Scientist: The target is the ASCH domain-containing protein from Parachlamydia acanthamoebae.

Target sequence: MLDINVEDQFFKLIKQGKKTVEGRLAKSKFLNLAPGDCLRINNQLIVFVQRVDCYPFFRDMLFHEGLKNVLPGCASLDEGENIYYRFYSREDEKKFGVIAVKLKLE

Starting nanobody, numbered sequentially along the chain: QVQLVETGGGLVQAGGSLRLSCATSGFTFSRTDMGWYRQAPGKERELVASIQADGRAIYADSVKGRFTISRDNAKNTISLEMNSLKPDDTAVYYCNIVAIRFRGLDNWGQGTQVTVSS

In silico complex, binder last:
Amino acid sequence: MLDINVEDQFFKLIKQGKKTVEGRLAKSKFLNLAPGDCLRINNQLIVFVQRVDCYPFFRDMLFHEGLKNVLPGCASLDEGENIYYRFYSREDEKKFGVIAVKLKLE
Amino acid sequence: QVQLVETGGGLVQAGGSLRLSCATSGFTFSRTDMGWYRQAPGKERELVASIQADGRAIYADSVKGRFTISRDNAKNTISLEMNSLKPDDTAVYYCNIVAIRFRGLDNWGQGTQVTVSS
Repeated sequence: MLDINVEDQFFKLIKQGKKTVEGRLAKSKFLNLAPGDCLRINNQLIVFVQRVDCYPFFRDMLFHEGLKNVLPGCASLDEGENIYYRFYSREDEKKFGVIAVKLKLE
Repeated sequence: QVQLVETGGGLVQAGGSLRLSCATSGFTFSRTDMGWYRQAPGKERELVASIQADGRAIYADSVKGRFTISRDNAKNTISLEMNSLKPDDTAVYYCNIVAIRFRGLDNWGQGTQVTVSS
């Protein structure tokens, strides 16, 4: 079981089933995630990994996974991209790439 | 090894049409999501259309209604039909795998130049 922390705003959206994809840099503990694995989010919610996909950039992930599925309430790809750059540098994005984790509640 | 070969670019007047083609090899094409990217001089490469293995397509707002991505799993090809071309569509166009498990996307082909004159 992998433990992750998610900002409260996005954590609420995961619990509501509105945010179904979690995006991260493709490094460290995320590289070994596989379908069927469990995530514990904020020490509170257990979800299952439905699938895992990699992208070169966050913008590509937001495009292909769907902005609504990754960042519900976000108005544009530009806004969504800027949200991720508050947490990650462009240099790290280029170095590691991006991993999208499709979440399944229950 | 993954190989991607783009063809079909050229010089066309605004309002014109082109059809790009991408021949692929070295991976299980029928299970792979694919995309068309473009890169104008001095700009970052951007994804403009993608197509899932099952045929579902997604388009950037800037090309929606004008571009159509399609795939042929029997020939391991994807295509981009571009209509109502604008000068802003001028770029080198590349195809590539969009989403892959744990592999970087550094299998870029040479691309195909599309130039739209006013």

All structures and outcomes here are computed, and none comes from measurement.

The first trial is R31→K in the binder's CDR1. What does it do?

Colleague: R31 has no stable contact with the target, and predicted affinity is essentially unchanged. Lysine makes none either, so this swap of positive residues probably goes unnoticed. The starting nanobody remains the best design so far.

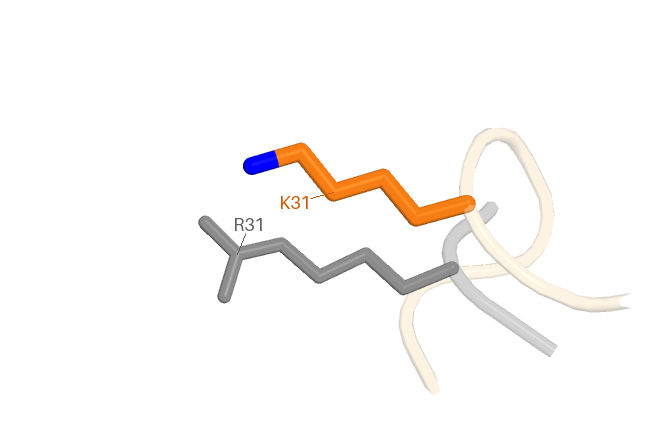
R31→K has no target residue near enough to draw; close-ups show old side chains in gray, new ones in orange and target residues in blue. Dashes in these pictures mark polar contacts in a single prediction; some don't hold up in repeat predictions, and the text doesn't count them.

Scientist: What about S50→D in CDR2?

Colleague: Serine hydrogen-bonds to the target's helical H64 and packs against it. Predicted affinity decreases sharply, and the variant has no reliable placement on the target. Aspartate is larger and charged, and may not fit where the small hydroxyl does.

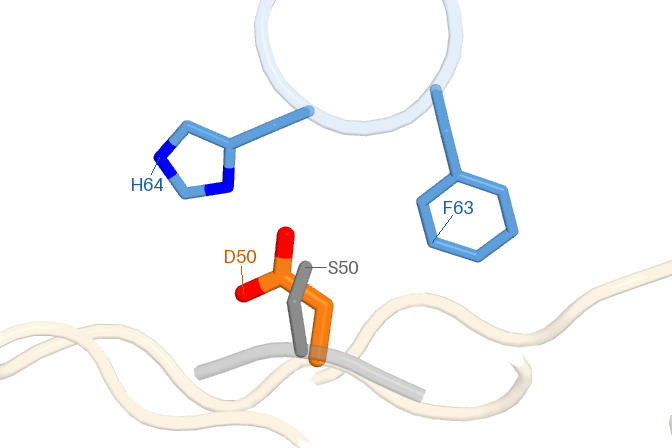
S50→D is shown with target F63 and H64.

Scientist: And I58→L, also in CDR2?

Colleague: Isoleucine rests against target F63 and H64. The variant underperforms in silico. Leucine touches both too, but the binder's framework L47 loses contact with target D60. Moving the side chain's branch point may subtly alter the fit along this helix.

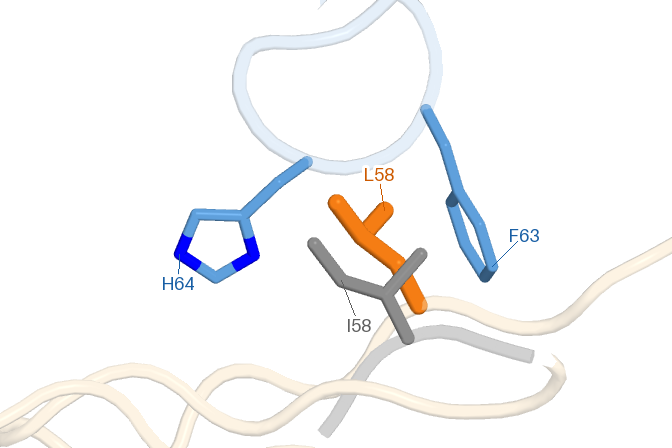
I58→L appears beside target F63 and H64.

Scientist: How do D33→N in CDR1 and V98→L and L105→W in CDR3 fare together?

Colleague: D33 hydrogen-bonds to and packs against target H64, V98 touches target Y55 and H64, and L105 lies against target P56. Predicted affinity decreases greatly, with no dependable binding arrangement. Lost charge or added bulk could be responsible, but the effects cannot be separated.

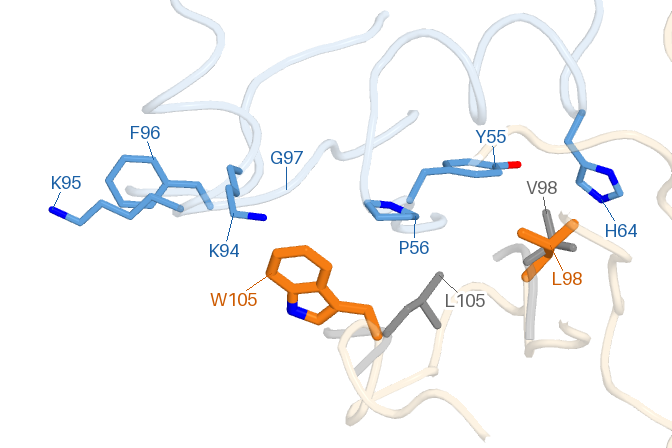
V98→L and L105→W are overlaid on the earlier pose, with target Y55, P56, H64 and K94 through G97.

Scientist: What does L105→Y do alone?

Colleague: It replaces the leucine beside target P56, and performance in silico stays about level. Tyrosine makes no lasting contact, which suggests that touching P56 contributes little.

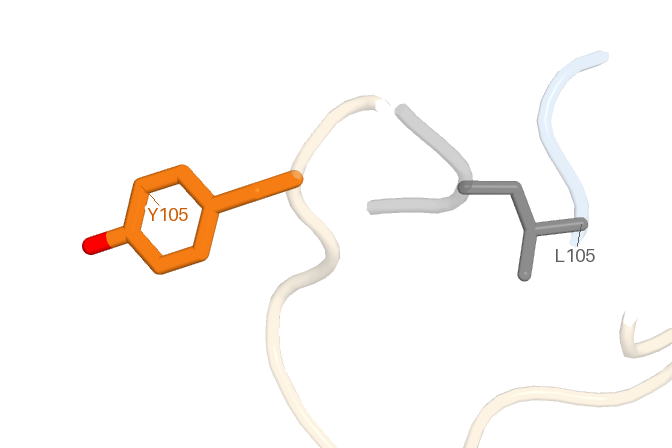
L105→Y is shown with the old binder overlaid on the new pose and no target residue within drawing range.

Scientist: What happens with S50→N?

Colleague: This again replaces the serine bonded to target H64. The variant underperforms badly in silico and cannot be placed with confidence. Asparagine is neutral yet fares like aspartate, so size or hydrogen-bond geometry seems a likelier explanation than charge alone.

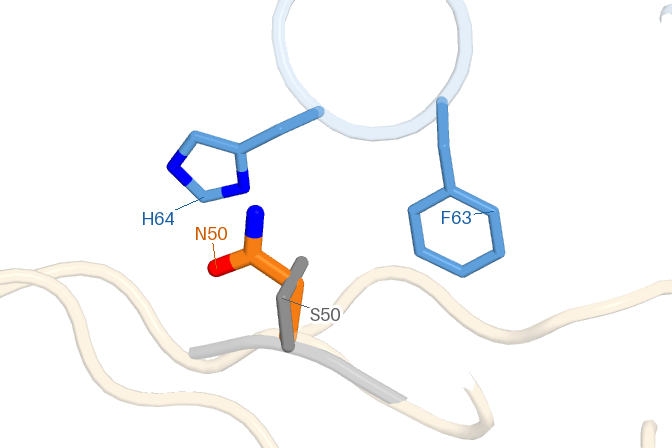
S50→N is overlaid on the earlier pose near target F63 and H64.

Scientist: Suppose we combine D33→K, S50→G and, in CDR3, F102→Y?

Colleague: D33 and S50 both hydrogen-bond to target H64, while F102 only grazes target C54. There is a large decrease in predicted affinity, and the binding mode is uncertain. Reversing one partner's charge and removing the other's hydroxyl plausibly leaves H64 unsupported, though no substitution is isolated.

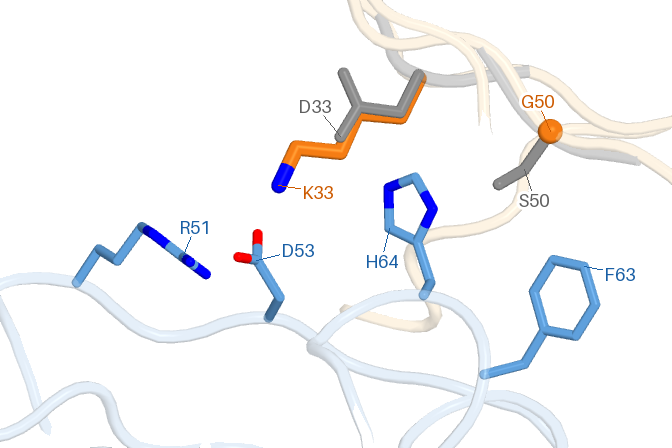
D33→K and S50→G are overlaid on the earlier pose with target R51, D53, F63 and H64.

Scientist: And L105→V?

Colleague: Here too the original leucine touches target P56. Predicted affinity holds roughly steady. Valine has no consistent contact, and binder L47 loses target D60. That same loss accompanied I58→L, so it probably does not explain that earlier decrease by itself.

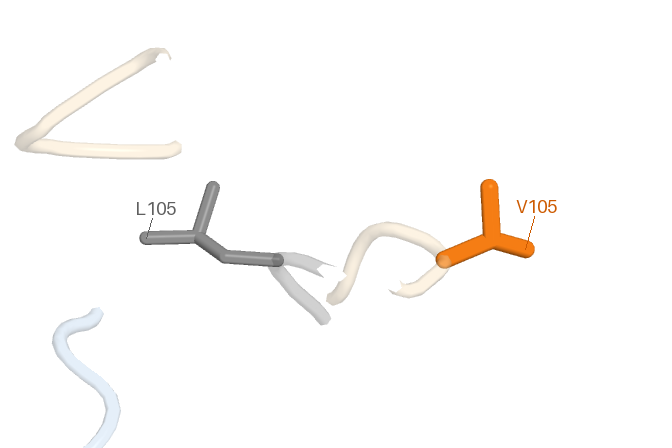
L105→V is shown with the old binder overlaid on the new pose and no target residue close enough to draw.

Scientist: What about D33→K, F102→L and L105→I?

Colleague: The old residues bond to target H64, brush C54 and pack against P56, respectively. This combination underperforms by a wide margin in silico, without a trustworthy pose. Since position 105 has tolerated changes, I suspect the charge reversal at 33, although F102→L cannot be excluded.

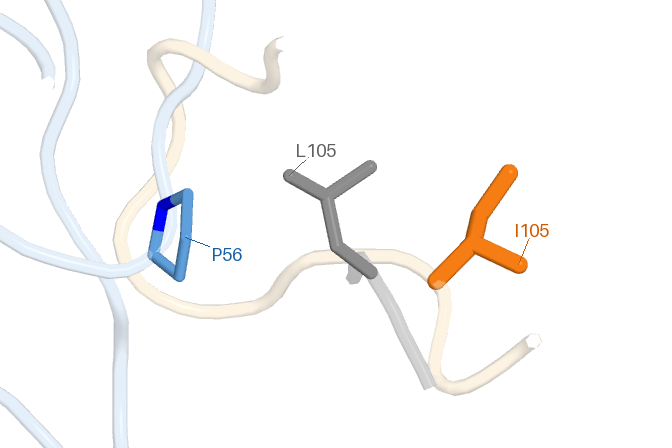
L105→I is overlaid on the earlier pose beside target P56.

Scientist: How does the trial with S50→G, I58→P and F102→D go?

Colleague: S50 bonds to target H64, I58 covers F63 and H64, and F102 skims C54. Predicted affinity decreases steeply, and no convincing complex emerges. Glycine removes a hydroxyl and proline may distort the binder's strand, but the substitutions' separate roles are unknown.

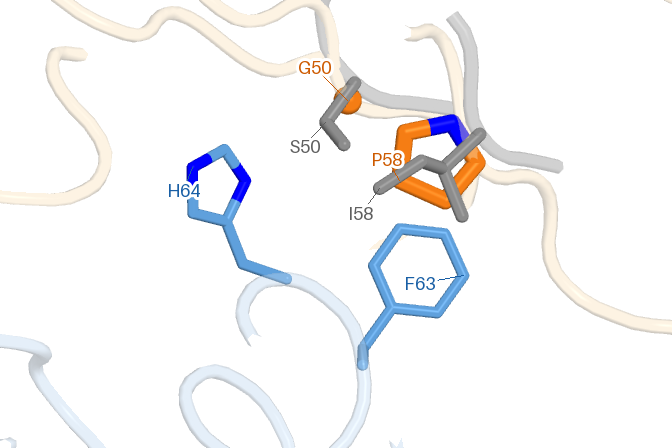
I58→P and S50→G are shown with target F63 and H64.

Scientist: And V98→D, F102→M and L105→A, all in CDR3?

Colleague: V98 packs against target Y55 and H64, F102 lightly touches C54, and L105 meets P56. In silico, the variant underperforms heavily, with its position unresolved. Burying aspartate against those rings could be costly, though the other substitutions may contribute.

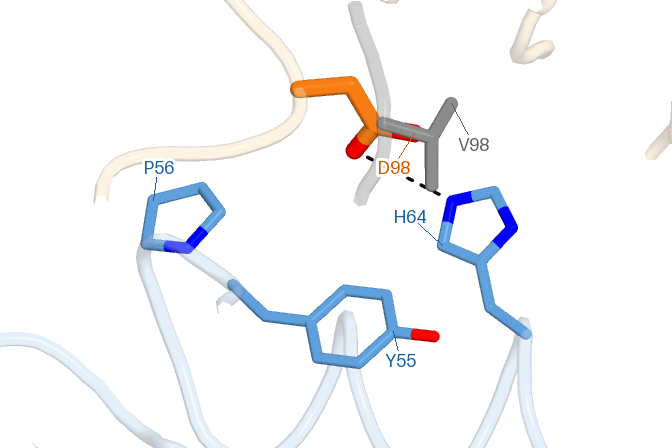
V98→D appears with target Y55, P56 and H64.

Scientist: What about Y59→V in CDR2, with I100→R and L105→R in CDR3?

Colleague: Y59 grazes target F63, I100 forms a backbone-to-backbone hydrogen bond with target C54, and L105 touches P56. Predicted affinity increases greatly, making this the best design so far, and all three substitutions carry forward.

V59 still only grazes F63, R100 keeps the backbone bond, and R105 has no stable partner. These contacts do not explain the gain, and no single substitution can take the credit. They do illustrate how a backbone bond can survive a very different side chain.

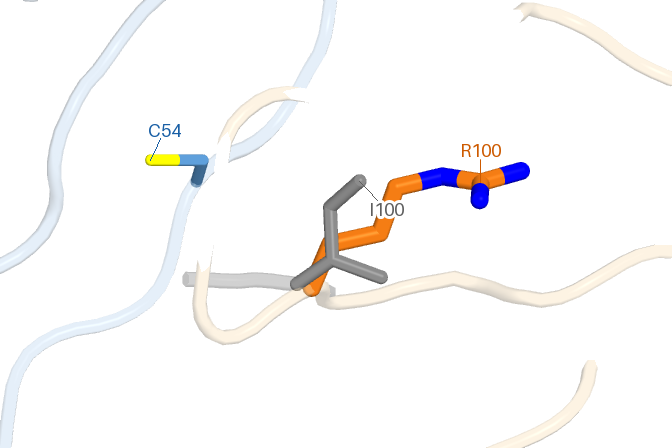
I100→R is shown beside target C54.

Scientist: From that design, what do D33→V, V59→Y and F102→P do?

Colleague: D33 bonds to target H64, while V59 and F102 make marginal contact with F63 and C54. Against the best design so far, predicted affinity decreases markedly, and no pose is credible. Valine's side chain cannot hydrogen-bond, but restoring tyrosine or stiffening CDR3 with proline could also matter.

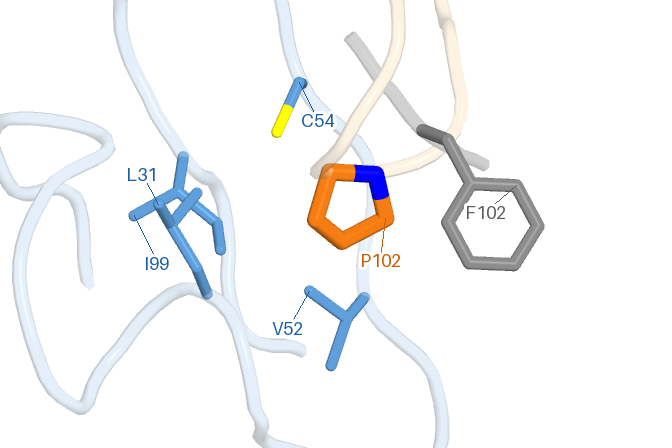
F102→P appears with target L31, V52, C54 and I99.

Scientist: And S50→T?

Colleague: In this design, serine packs against target F63 and H64 and still hydrogen-bonds to H64. Predicted affinity is about the same, so serine stays. Threonine preserves all these contacts. Alongside the aspartate and asparagine results, this suggests the site favors a short side chain bearing a hydroxyl.

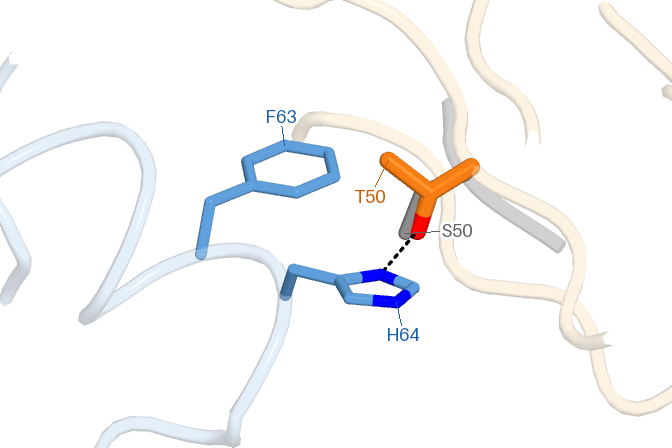
S50→T is shown with target F63 and H64.

Scientist: What does D33→G do alone?

Colleague: It removes the side chain that bonds to and packs against target H64. The variant underperforms substantially in silico. Glycine scarcely reaches H64, the binder shifts, and its I58 loses H64 too. This isolates position 33 and suggests that aspartate helps anchor the binder, consistent with every combination that replaced it.

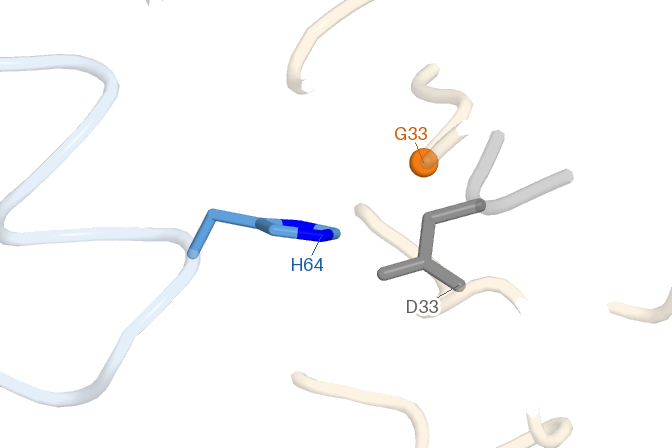
D33→G appears beside target H64.

Scientist: What about Q52→K in CDR2?

Colleague: Glutamine makes only glancing contact with target H64. The variant outperforms the best design so far in silico, and the substitution is kept. Lysine packs against H64, while binder I58 loses that contact. It also lies near the like-charged target R51, so the packing from its long carbon chain may outweigh some repulsion.

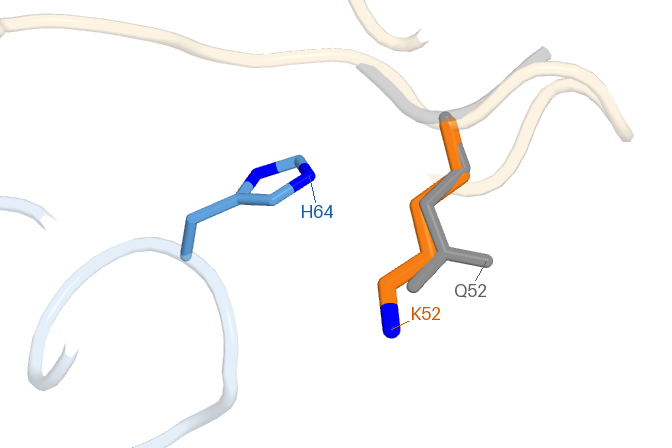
Q52→K is shown with target H64.

Scientist: Which design is best overall?

Colleague: The one carrying Q52→K, Y59→V, I100→R and L105→R. It far outperforms the starting nanobody in silico, with a confidently modelled interface.

Final sequence: QVQLVETGGGLVQAGGSLRLSCATSGFTFSRTDMGWYRQAPGKERELVASIKADGRAIVADSVKGRFTISRDNAKNTISLEMNSLKPDDTAVYYCNIVARRFRGRDNWGQGTQVTVSS

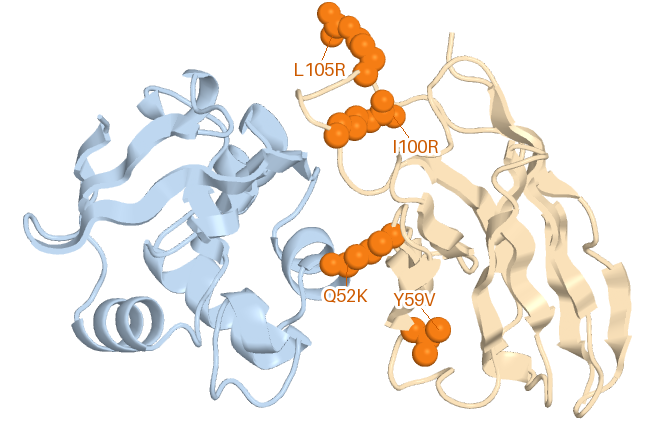
The whole final complex shows the target in pale blue, the binder in pale orange and the side chains that differ from the start as orange spheres.

Scientist: So what does this target want from a binder?

Colleague: The predictions favor surrounding target H64 with aspartate at binder position 33, serine or threonine at 50, and lysine over glutamine at 52. Neighboring target F63 is covered by the binder's nonpolar L47, I58 and A60, with isoleucine preferred to leucine at 58.

In CDR3, the small nonpolar V98 and A99 pack against target Y55, and the backbone at 100 bonds to target C54. In the final model, binder R101 also rests against target P35, and R103 packs against target F96 and hydrogen-bonds to the backbone of K94, K95 and F96. Neither arginine is varied in any trial.

Binder position 31 accepts lysine and 105 tolerates varied side chains, while V59, R100 and R105 are supported only as a group. The predictions argue against removing the aspartate at 33 or putting aspartate or asparagine at 50. More tentatively, since the evidence comes from combinations, they discourage extra bulk or negative charge at 98 and proline at 58.